# Side-chain changes in an antibody against a Bacteroidota response regulator

The target is a two-component system response regulator from Bacteroidota, possibly a single domain of it.

Target sequence: MEILVIDDKQSLSELVAQFLGQSYQVTTKENGLEALTWLQKGNLPDLIITDLEMPEMDGFVFIEKVKGSGLFSDIPIIVLSCRESSADRIKCLKLGAQDYMVKPFNPEELLIRVDKLIMQ

Starting antibody Fv, with heavy (H:) and light (L:) chains each numbered sequentially: VH: QVQLQQSGPRLVRPSQTLSLTCAISGDSVGKSSGISSWIRQSPSRGLEWLGRTYYESRWINEYAVSVKSRITVNPDTSRNQFTLQLNSVTPEDTALYYCARLVLLEDFETEFYWGQGTLVTVSS VL: QSALTQPASVSGSPGQSITISCTGTSSDIGNLNFVTWYQQHPDKAPKVLLYYVDKRASGVSSRFSGSKSGNTASLTISGLQAEDQADYHCSSLTTSGTYVFGGGTKLTVL

A model of the two together, with the target as the first chain:
């Protein structure tokens, strides 16, 4: 079972990868464009965790492209972001994200949410 | 506009190494959105994908199971080209060899480019 | 032989619609959407018609369409024209990360 983590903050990506790596194979990318390219090379994760504010392609655009494609739209997405507003949460859910968590976060809670979506 | 120009020998003896080169113009071999591939075609086997190389934080190579023990695909960023080496050839490796490059775009669009083809005969 | 199964030949008359099948397994077609279709005229390199099952490459006529059901992908050519006479190939990216091709289909326009 493979998880894609998209976050431009390397220390956070490494922390998430280290924690989830005990249960899953984890791949990290620094922005939505690198993630989208990785998917198109034939890499199909079981779940995606994405930040919203990233260079090149932000998380909103990334979610829209993935969920709007017929190719990758079935991959569940959890947003992990510093943005706390209900408007941002609603926007991500309308774009097709399955869950939204605010930073700072509890790694155990993240694992529980990941497990629930993968087990569906 | 991307163009691919192939070069290499047309005749190779059995047990030798087949080496082909694909030079790229209009794009960089190391651009992460690009994938460089080798494909061959013969009457007996049809089209057959041999392998690909691309840059994803490091150079990645993937090869067809049927040739994996004998093949190397090498990018060369200084000459902006990629090569095919196929060791220990037999007459069954006689084929028309194509290099190909695909360029991945943001909207799941893909551009496809082919070299002109090189007919390689493996014979004594 | 070829990992994907295509009919060796199909034929049709101008103006008709024809369909070419490409059948594999769940690991090469059924669970993935990376099917590519190619047209090849004599003595020419293959040309991509469709990729991602049903997405037309740039400049390809809307007469060419694609679909997938289970382990079978299909290429449909509507309004058949003499210039459509060619060899047609399918390929797919497999769950093991390799590409496989079908054996090819010769289309004759009667």
């Amino acid at each position: 079972m493979e998880i894609l983590v998209i976050d431009d903050k390397q220390s956070l990506s490494e922390l998430v990868a280290q924690f989830l790596g005990q249960s899953y194979q984890v791949t990290t990318k620094e922005n939505g464009l690198e993630a989208l390219t990785w998917l198109q090379k034939g890499n199909l994760p079981d779940l995606i965790i994405t930040d919203l504010e990233m260079p090149e392609m932000d998380g909103f655009v990334f979610i829209e492209k993935v969920k709007g494609s017929g190719l990758f739209s079935d991959i569940p997405i959890i947003v992990l972001s510093c943005r706390e507003s209900s408007a941002d949460r609603i926007k991500c859910l309308k774009l097709g994200a399955q869950d939204y968590m605010v930073k700072p976060f509890n790694p155990e809670e993240l694992l529980i949410r990941v497990d629930k979506l993968i087990m569906q | 506009q991307v163009q691919l120009q192939q070069s290499g020998p047309r005749l190779v003896r059995p047990s030798q190494t087949l080496s082909l080169t694909c030079a790229i113009s209009g794009d960089s071999v190391g651009k992460s959105s690009g994938i460089s591939s080798w494909i061959r075609q013969s009457p007996s086997r049809g089209l057959e994908w041999l392998g690909r190389t691309y840059y994803e934080s490091r150079w990645i190579n993937e090869y067809a199971v049927s040739v994996k023990s004998r093949i190397t695909v090498n990018p060369d960023t200084s000459r902006n080209q990629f090569t095919l080496q196929l060791n220990s050839v037999t007459p069954e490796d006689t084929a028309l060899y194509y290099c190909a490059r695909l360029v991945l775009l943001e909207d799941f669009e893909t551009e496809f480019y082919w070299g002109q083809g090189t007919l390689v005969t493996v014979s004594s | 032989q070829s990992a994907l199964t295509q009919p060796a030949s199909v034929s049709g008359s101008p103006g008709q619609s024809i369909t070419i099948s490409c059948t594999g397994t769940s690991s090469d077609i059924g669970n993935l959407n990376f099917v590519t279709w190619y047209q090849q005229h004599p003595d020419k390199a293959p040309k991509v018609l469709l990729y991602y099952v049903d997405k037309r490459a740039s400049g390809v006529s809307s007469r060419f369409s694609g679909s997938k059901s289970g382990n079978t992908a299909s290429l449909t050519i509507s309004g058949l024209q003499a210039e459509d006479q060619a060899d047609y190939h399918c390929s797919s990216l497999t769950t093991s990360g390799t590409y496989v091709f079908g054996g090819g289909t010769k289309l004759t326009v009667l």

Every structure and binding outcome here is a computed prediction, not a measurement.

## Trial 1: phenylalanine in place of H:Leu104

Problem: H:Leu104, in CDR-H3, rests against target Gln40 and Lys41. How does phenylalanine fare there?

Solution: Predicted binding is weaker, so the starting design remains the incumbent, the best so far. The ring touches the same residues, but L:Leu93 loses contact with target Gly42, suggesting that the bulk disturbs nearby packing.

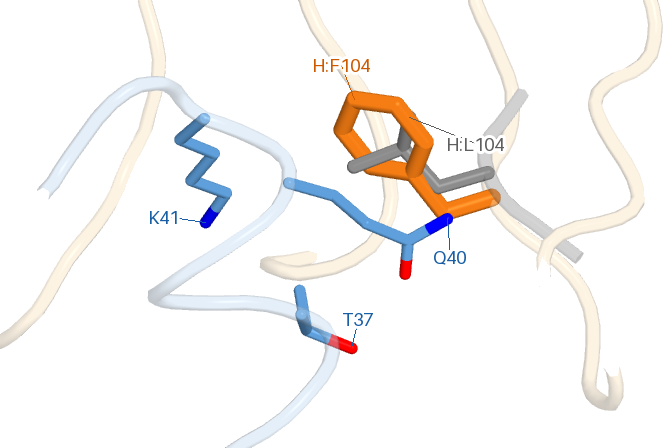
Phenylalanine (orange) in place of H:Leu104 (gray), with target Thr37, Gln40 and Lys41 (blue). Only one of the repeated predictions is pictured each time, with dashes for its possible hydrogen bonds; the discussion ignores those that don't recur across predictions.

## Trial 2: tryptophan in place of H:Asp107

Problem: H:Asp107, in CDR-H3, forms a salt bridge with target Lys65. What does tryptophan do?

Solution: The variant is inferior by the score. Tryptophan lies against target Met57 and Lys65, which apparently does not repay the lost charge pairing.

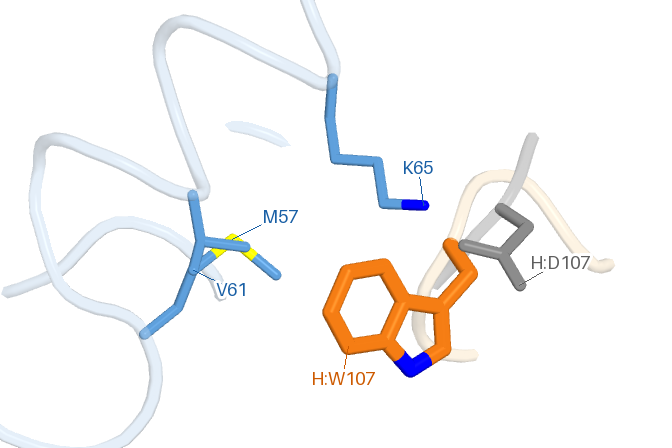
Tryptophan in place of H:Asp107, with target Met57, Val61 and Lys65.

## Trial 3: alanine in place of L:Leu93

Problem: L:Leu93, in CDR-L3, touches target Gly42. What happens with the smaller alanine?

Solution: Predicted binding is far weaker. No reliable bound structure emerges, though leucine's particular shape may help seat the antibody against this target loop.

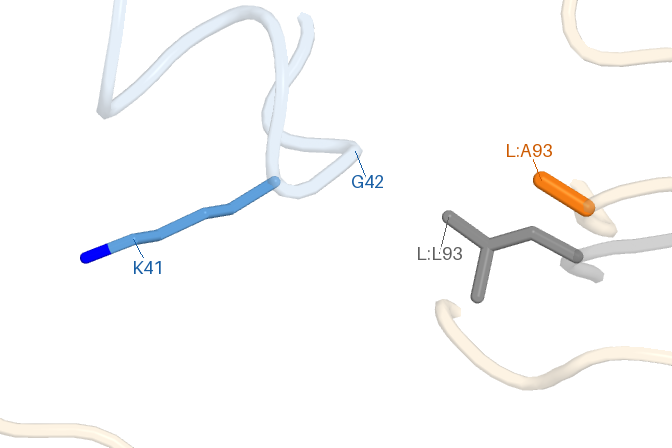
Alanine in place of L:Leu93, with target Lys41 and Gly42.

## Trial 4: leucine in place of H:Phe108

Problem: H:Phe108, in CDR-H3, nestles among target Leu36, Gln40, Lys65, Ser69 and Phe72. How does leucine compare?

Solution: The change is predicted to be tolerated, scoring about the same, and the incumbent stays. Leucine still reaches target Leu36, Gln40 and Phe72, which may supply most of the useful packing.

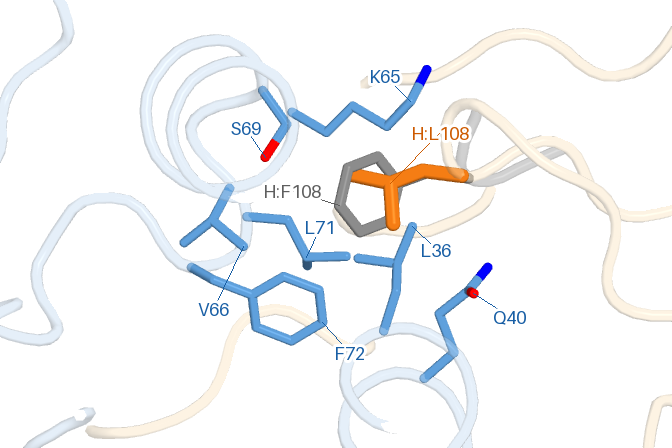
Leucine in place of H:Phe108, with target Leu36, Gln40, Lys65 and Phe72.

## Trial 5: methionine in place of L:Phe34

Problem: L:Phe34, in CDR-L1, contacts target Gly42 and Phe72. What is the effect of methionine?

Solution: It is predicted to be very damaging. The complex cannot be modeled with confidence, but a flexible chain may be a poor substitute for a flat ring.

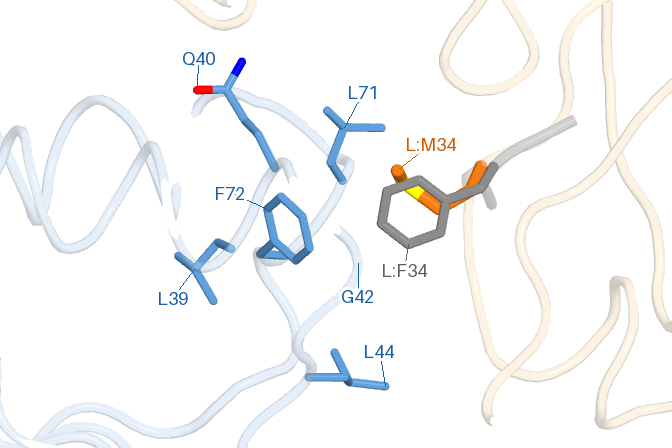
Methionine in place of L:Phe34, with target Gly42, Leu44 and Phe72.

## Trial 6: arginine in place of L:Tyr52

Problem: L:Tyr52, in CDR-L2, hydrogen-bonds to target Gln40 and leans on Leu71. How does arginine, another hydrogen-bond donor, perform?

Solution: By the score it is far inferior, and its placement is uncertain. A charged, flexible side chain probably suits target Leu71 less than a ring does.

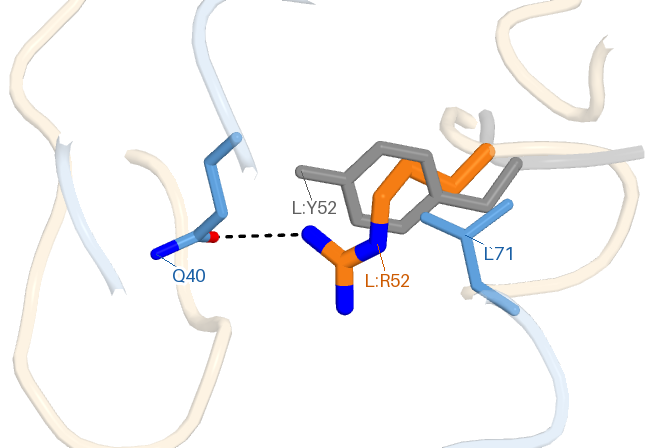
Arginine in place of L:Tyr52, with target Gln40 and Leu71.

## Trial 7: glutamine in place of H:Glu56

Problem: H:Glu56, in CDR-H2, forms salt bridges with target Lys29 and Lys41 and touches Trp38. What follows from a change to glutamine?

Solution: Predicted binding is much weaker, with no dependable model of the complex. Glutamine is similar in size but neutral, which points to the negative charge as important.

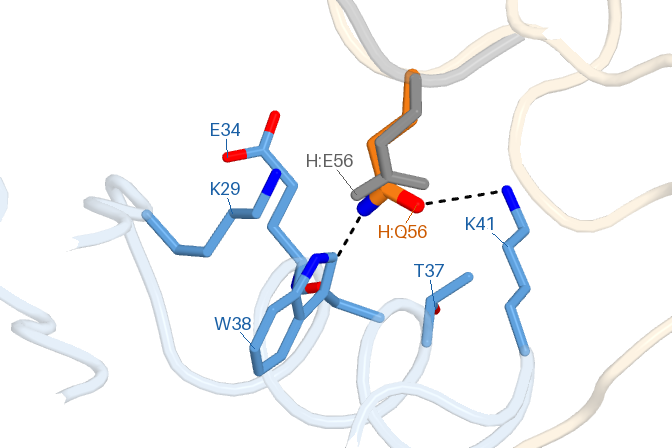
Glutamine in place of H:Glu56, with target Lys29, Trp38 and Lys41.

## Trial 8: tyrosine in place of H:Phe108

Problem: The H:Phe108 ring meets target Leu36, Gln40, Lys65, Ser69 and Phe72. What difference does tyrosine's hydroxyl make?

Solution: This variant is superior by the score and becomes the incumbent. Tyrosine sits against target Leu36, Gln40, Ser69, Leu71 and Phe72 and hydrogen-bonds to the Lys65 backbone. Adding a polar anchor while preserving the packing likely explains the gain.

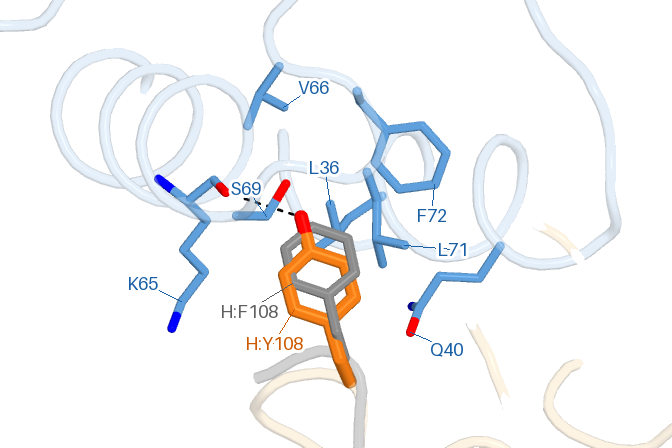
Tyrosine in place of H:Phe108, with target Leu36, Lys65, Leu71 and Phe72.

## Trial 9: aspartate in place of H:Leu104

Problem: H:Leu104 lies against target Gln40 and Lys41. How does aspartate fare beside that lysine?

Solution: The change is predicted to be severely damaging, and no trustworthy pose results. Aspartate presumably gives up nonpolar contact and puts a charge where it is costly to shield from water.

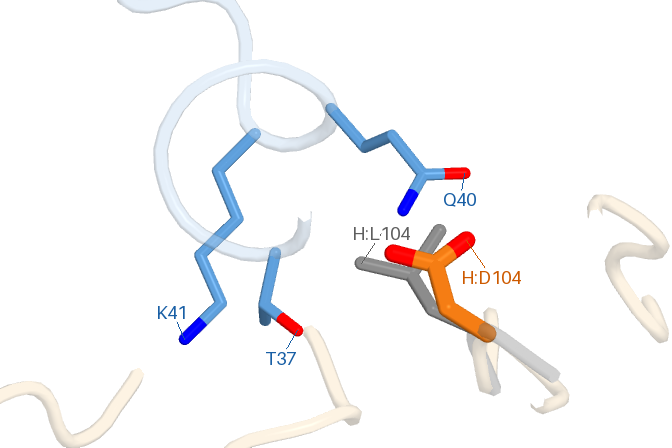
Aspartate in place of H:Leu104, overlaid on the earlier design's pose, with target Thr37, Gln40 and Lys41.

## Trial 10: isoleucine in place of L:Leu93

Problem: L:Leu93 contacts target Gly42. What happens with its isomer, isoleucine?

Solution: The variant is far inferior by the score. Its binding arrangement is unresolved, so contacts cannot explain the drop. With alanine also faring badly, shape seems to matter beyond hydrophobicity.

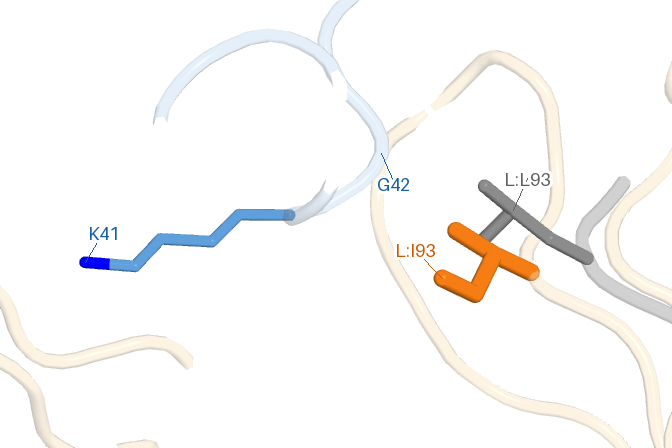
Isoleucine in place of L:Leu93, with target Lys41 and Gly42.

## Trial 11: tyrosine in place of H:Glu56

Problem: H:Glu56 pairs with target Lys29 and Lys41 and rests on Trp38. How does an aromatic tyrosine compare?

Solution: Predicted binding is far weaker, and the antibody cannot be placed reliably. Like glutamine, tyrosine cannot form the salt bridges, the likely common cause.

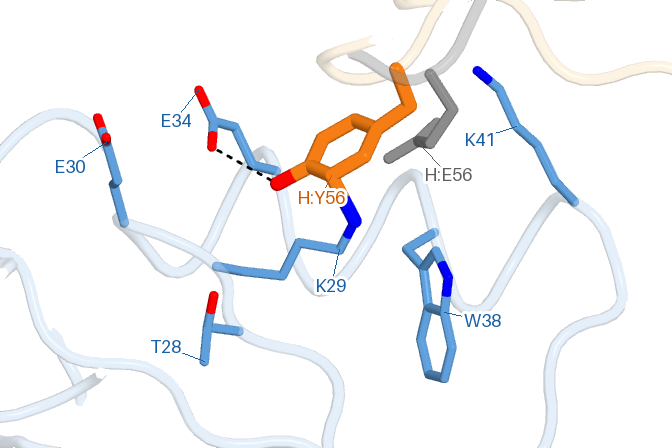
Tyrosine in place of H:Glu56, with target Lys29, Trp38 and Lys41.

## Trial 12: methionine in place of L:Phe34, alongside H:Tyr108

Problem: In the incumbent, L:Phe34 touches target Leu44 as well as Gly42 and Phe72. What does methionine do in this setting?

Solution: Again it is predicted to be very damaging, leaving no credible pose. H:Tyr108 evidently does not compensate for this change.

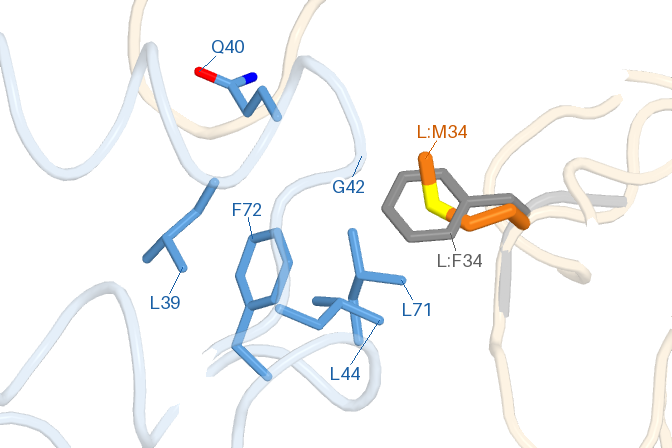
Methionine in place of L:Phe34, with target Gly42, Leu44 and Phe72.

## Trial 13: asparagine in place of H:Thr110

Problem: H:Thr110, in CDR-H3, makes no consistent contact with the target. What is the effect of asparagine?

Solution: Predicted binding is stronger, and the change joins H:Tyr108 in the incumbent. Asparagine hydrogen-bonds to target Gln40, and L:Tyr52 gains packing against that same residue. The amide probably reaches a partner that threonine's shorter side chain cannot.

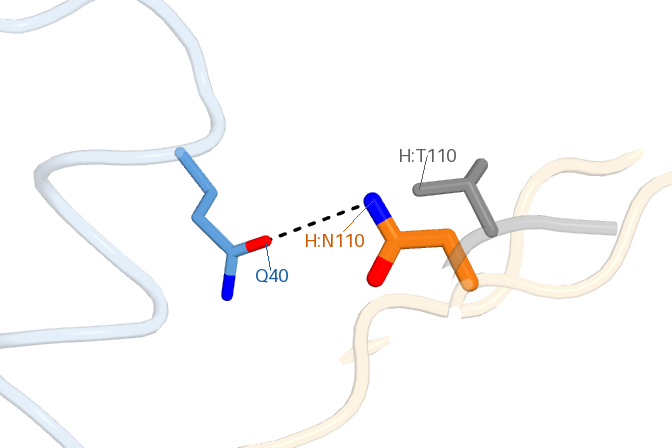
Asparagine in place of H:Thr110, with target Gln40.

## Trial 14: phenylalanine in place of L:Tyr52

Problem: L:Tyr52 touches target Gln40 and Leu71 and hydrogen-bonds to the former. How does phenylalanine, without the hydroxyl, fare?

Solution: It is inferior by the score. The ring keeps its packing, but the hydrogen bond disappears, as does one from L:Asn33 to the backbone of target Gly70. The hydroxyl appears to steady this local network.

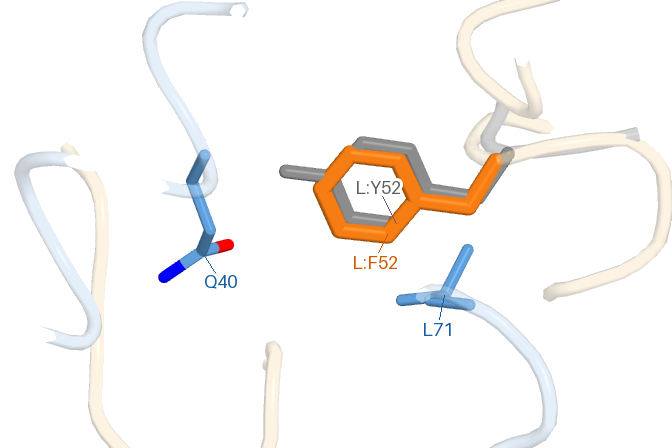
Phenylalanine in place of L:Tyr52, with target Gln40 and Leu71.

## Trial 15: lysine in place of L:Gly97

Problem: L:Gly97, in CDR-L3, has no lasting contact with the target. What happens when it becomes lysine?

Solution: The change is predicted to be advantageous and is carried into the incumbent. Lysine lies along target Gly42 and hydrogen-bonds to Asn43, so its length and polar tip likely let it engage more of this loop.

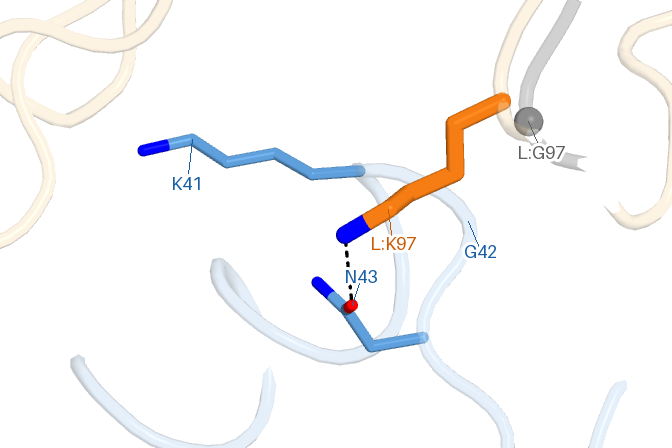
Lysine in place of L:Gly97, with target Lys41, Gly42 and Asn43.

## Trial 16: glycine in place of L:Phe34

Problem: L:Phe34 now meets target Gln40, Gly42, Leu44 and Phe72. What does glycine do here?

Solution: Predicted binding is weaker, and the incumbent stands. Glycine makes no stable target contact, which, together with the methionine results, suggests that the ring's packing is valuable.

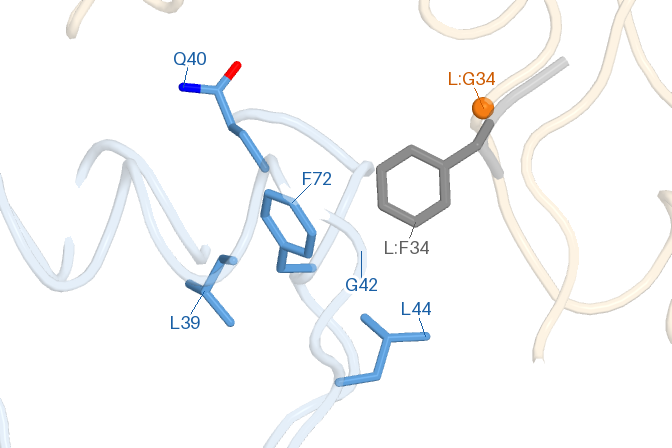
Glycine in place of L:Phe34, with target Gln40, Gly42, Leu44 and Phe72.

## What this target wants from a binder

The best design in the series has tyrosine in place of H:Phe108, asparagine in place of H:Thr110 and lysine in place of L:Gly97. It is far superior to the start by the score, and its interface is modeled with confidence.

Its sequence: VH: QVQLQQSGPRLVRPSQTLSLTCAISGDSVGKSSGISSWIRQSPSRGLEWLGRTYYESRWINEYAVSVKSRITVNPDTSRNQFTLQLNSVTPEDTALYYCARLVLLEDYENEFYWGQGTLVTVSS VL: QSALTQPASVSGSPGQSITISCTGTSSDIGNLNFVTWYQQHPDKAPKVLLYYVDKRASGVSSRFSGSKSGNTASLTISGLQAEDQADYHCSSLTTSKTYVFGGGTKLTVL

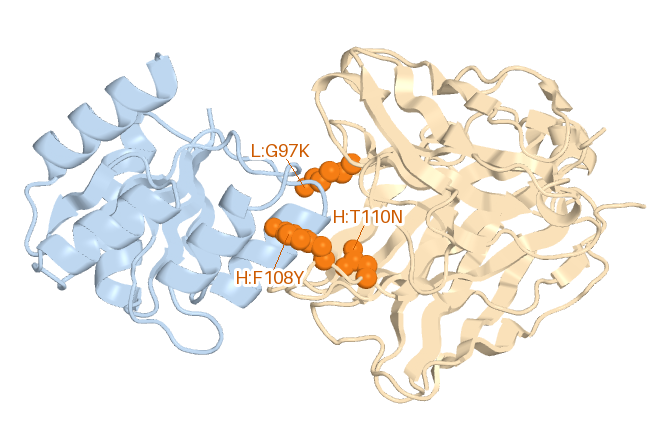
The whole complex, with the target pale blue, the binder pale orange and the changed side chains H:Tyr108, H:Asn110 and L:Lys97 as orange spheres.

The predictions favor a binder that surrounds the target stretch from Gln40 to Leu44 and covers the nearby Leu71 and Phe72. That calls for a negative charge at H:56 facing target Lys29 and Lys41, leucine at H:104, and an aromatic ring at L:34. They also reward well-placed hydrogen bonds: H:Tyr108 to the backbone of target Lys65, H:Asn110 and L:Tyr52 to target Gln40, and L:Lys97 to target Asn43.

L:Leu93 and H:Asp107 are preferred over the alternatives tried, although neither shows a steady target contact in the best design's model. The changes to avoid, by these predictions, are neutralizing H:Glu56, putting a bulky ring or an acid at H:104, reshaping L:Leu93, removing the ring of L:Phe34, and stripping L:Tyr52 of its ring or hydroxyl.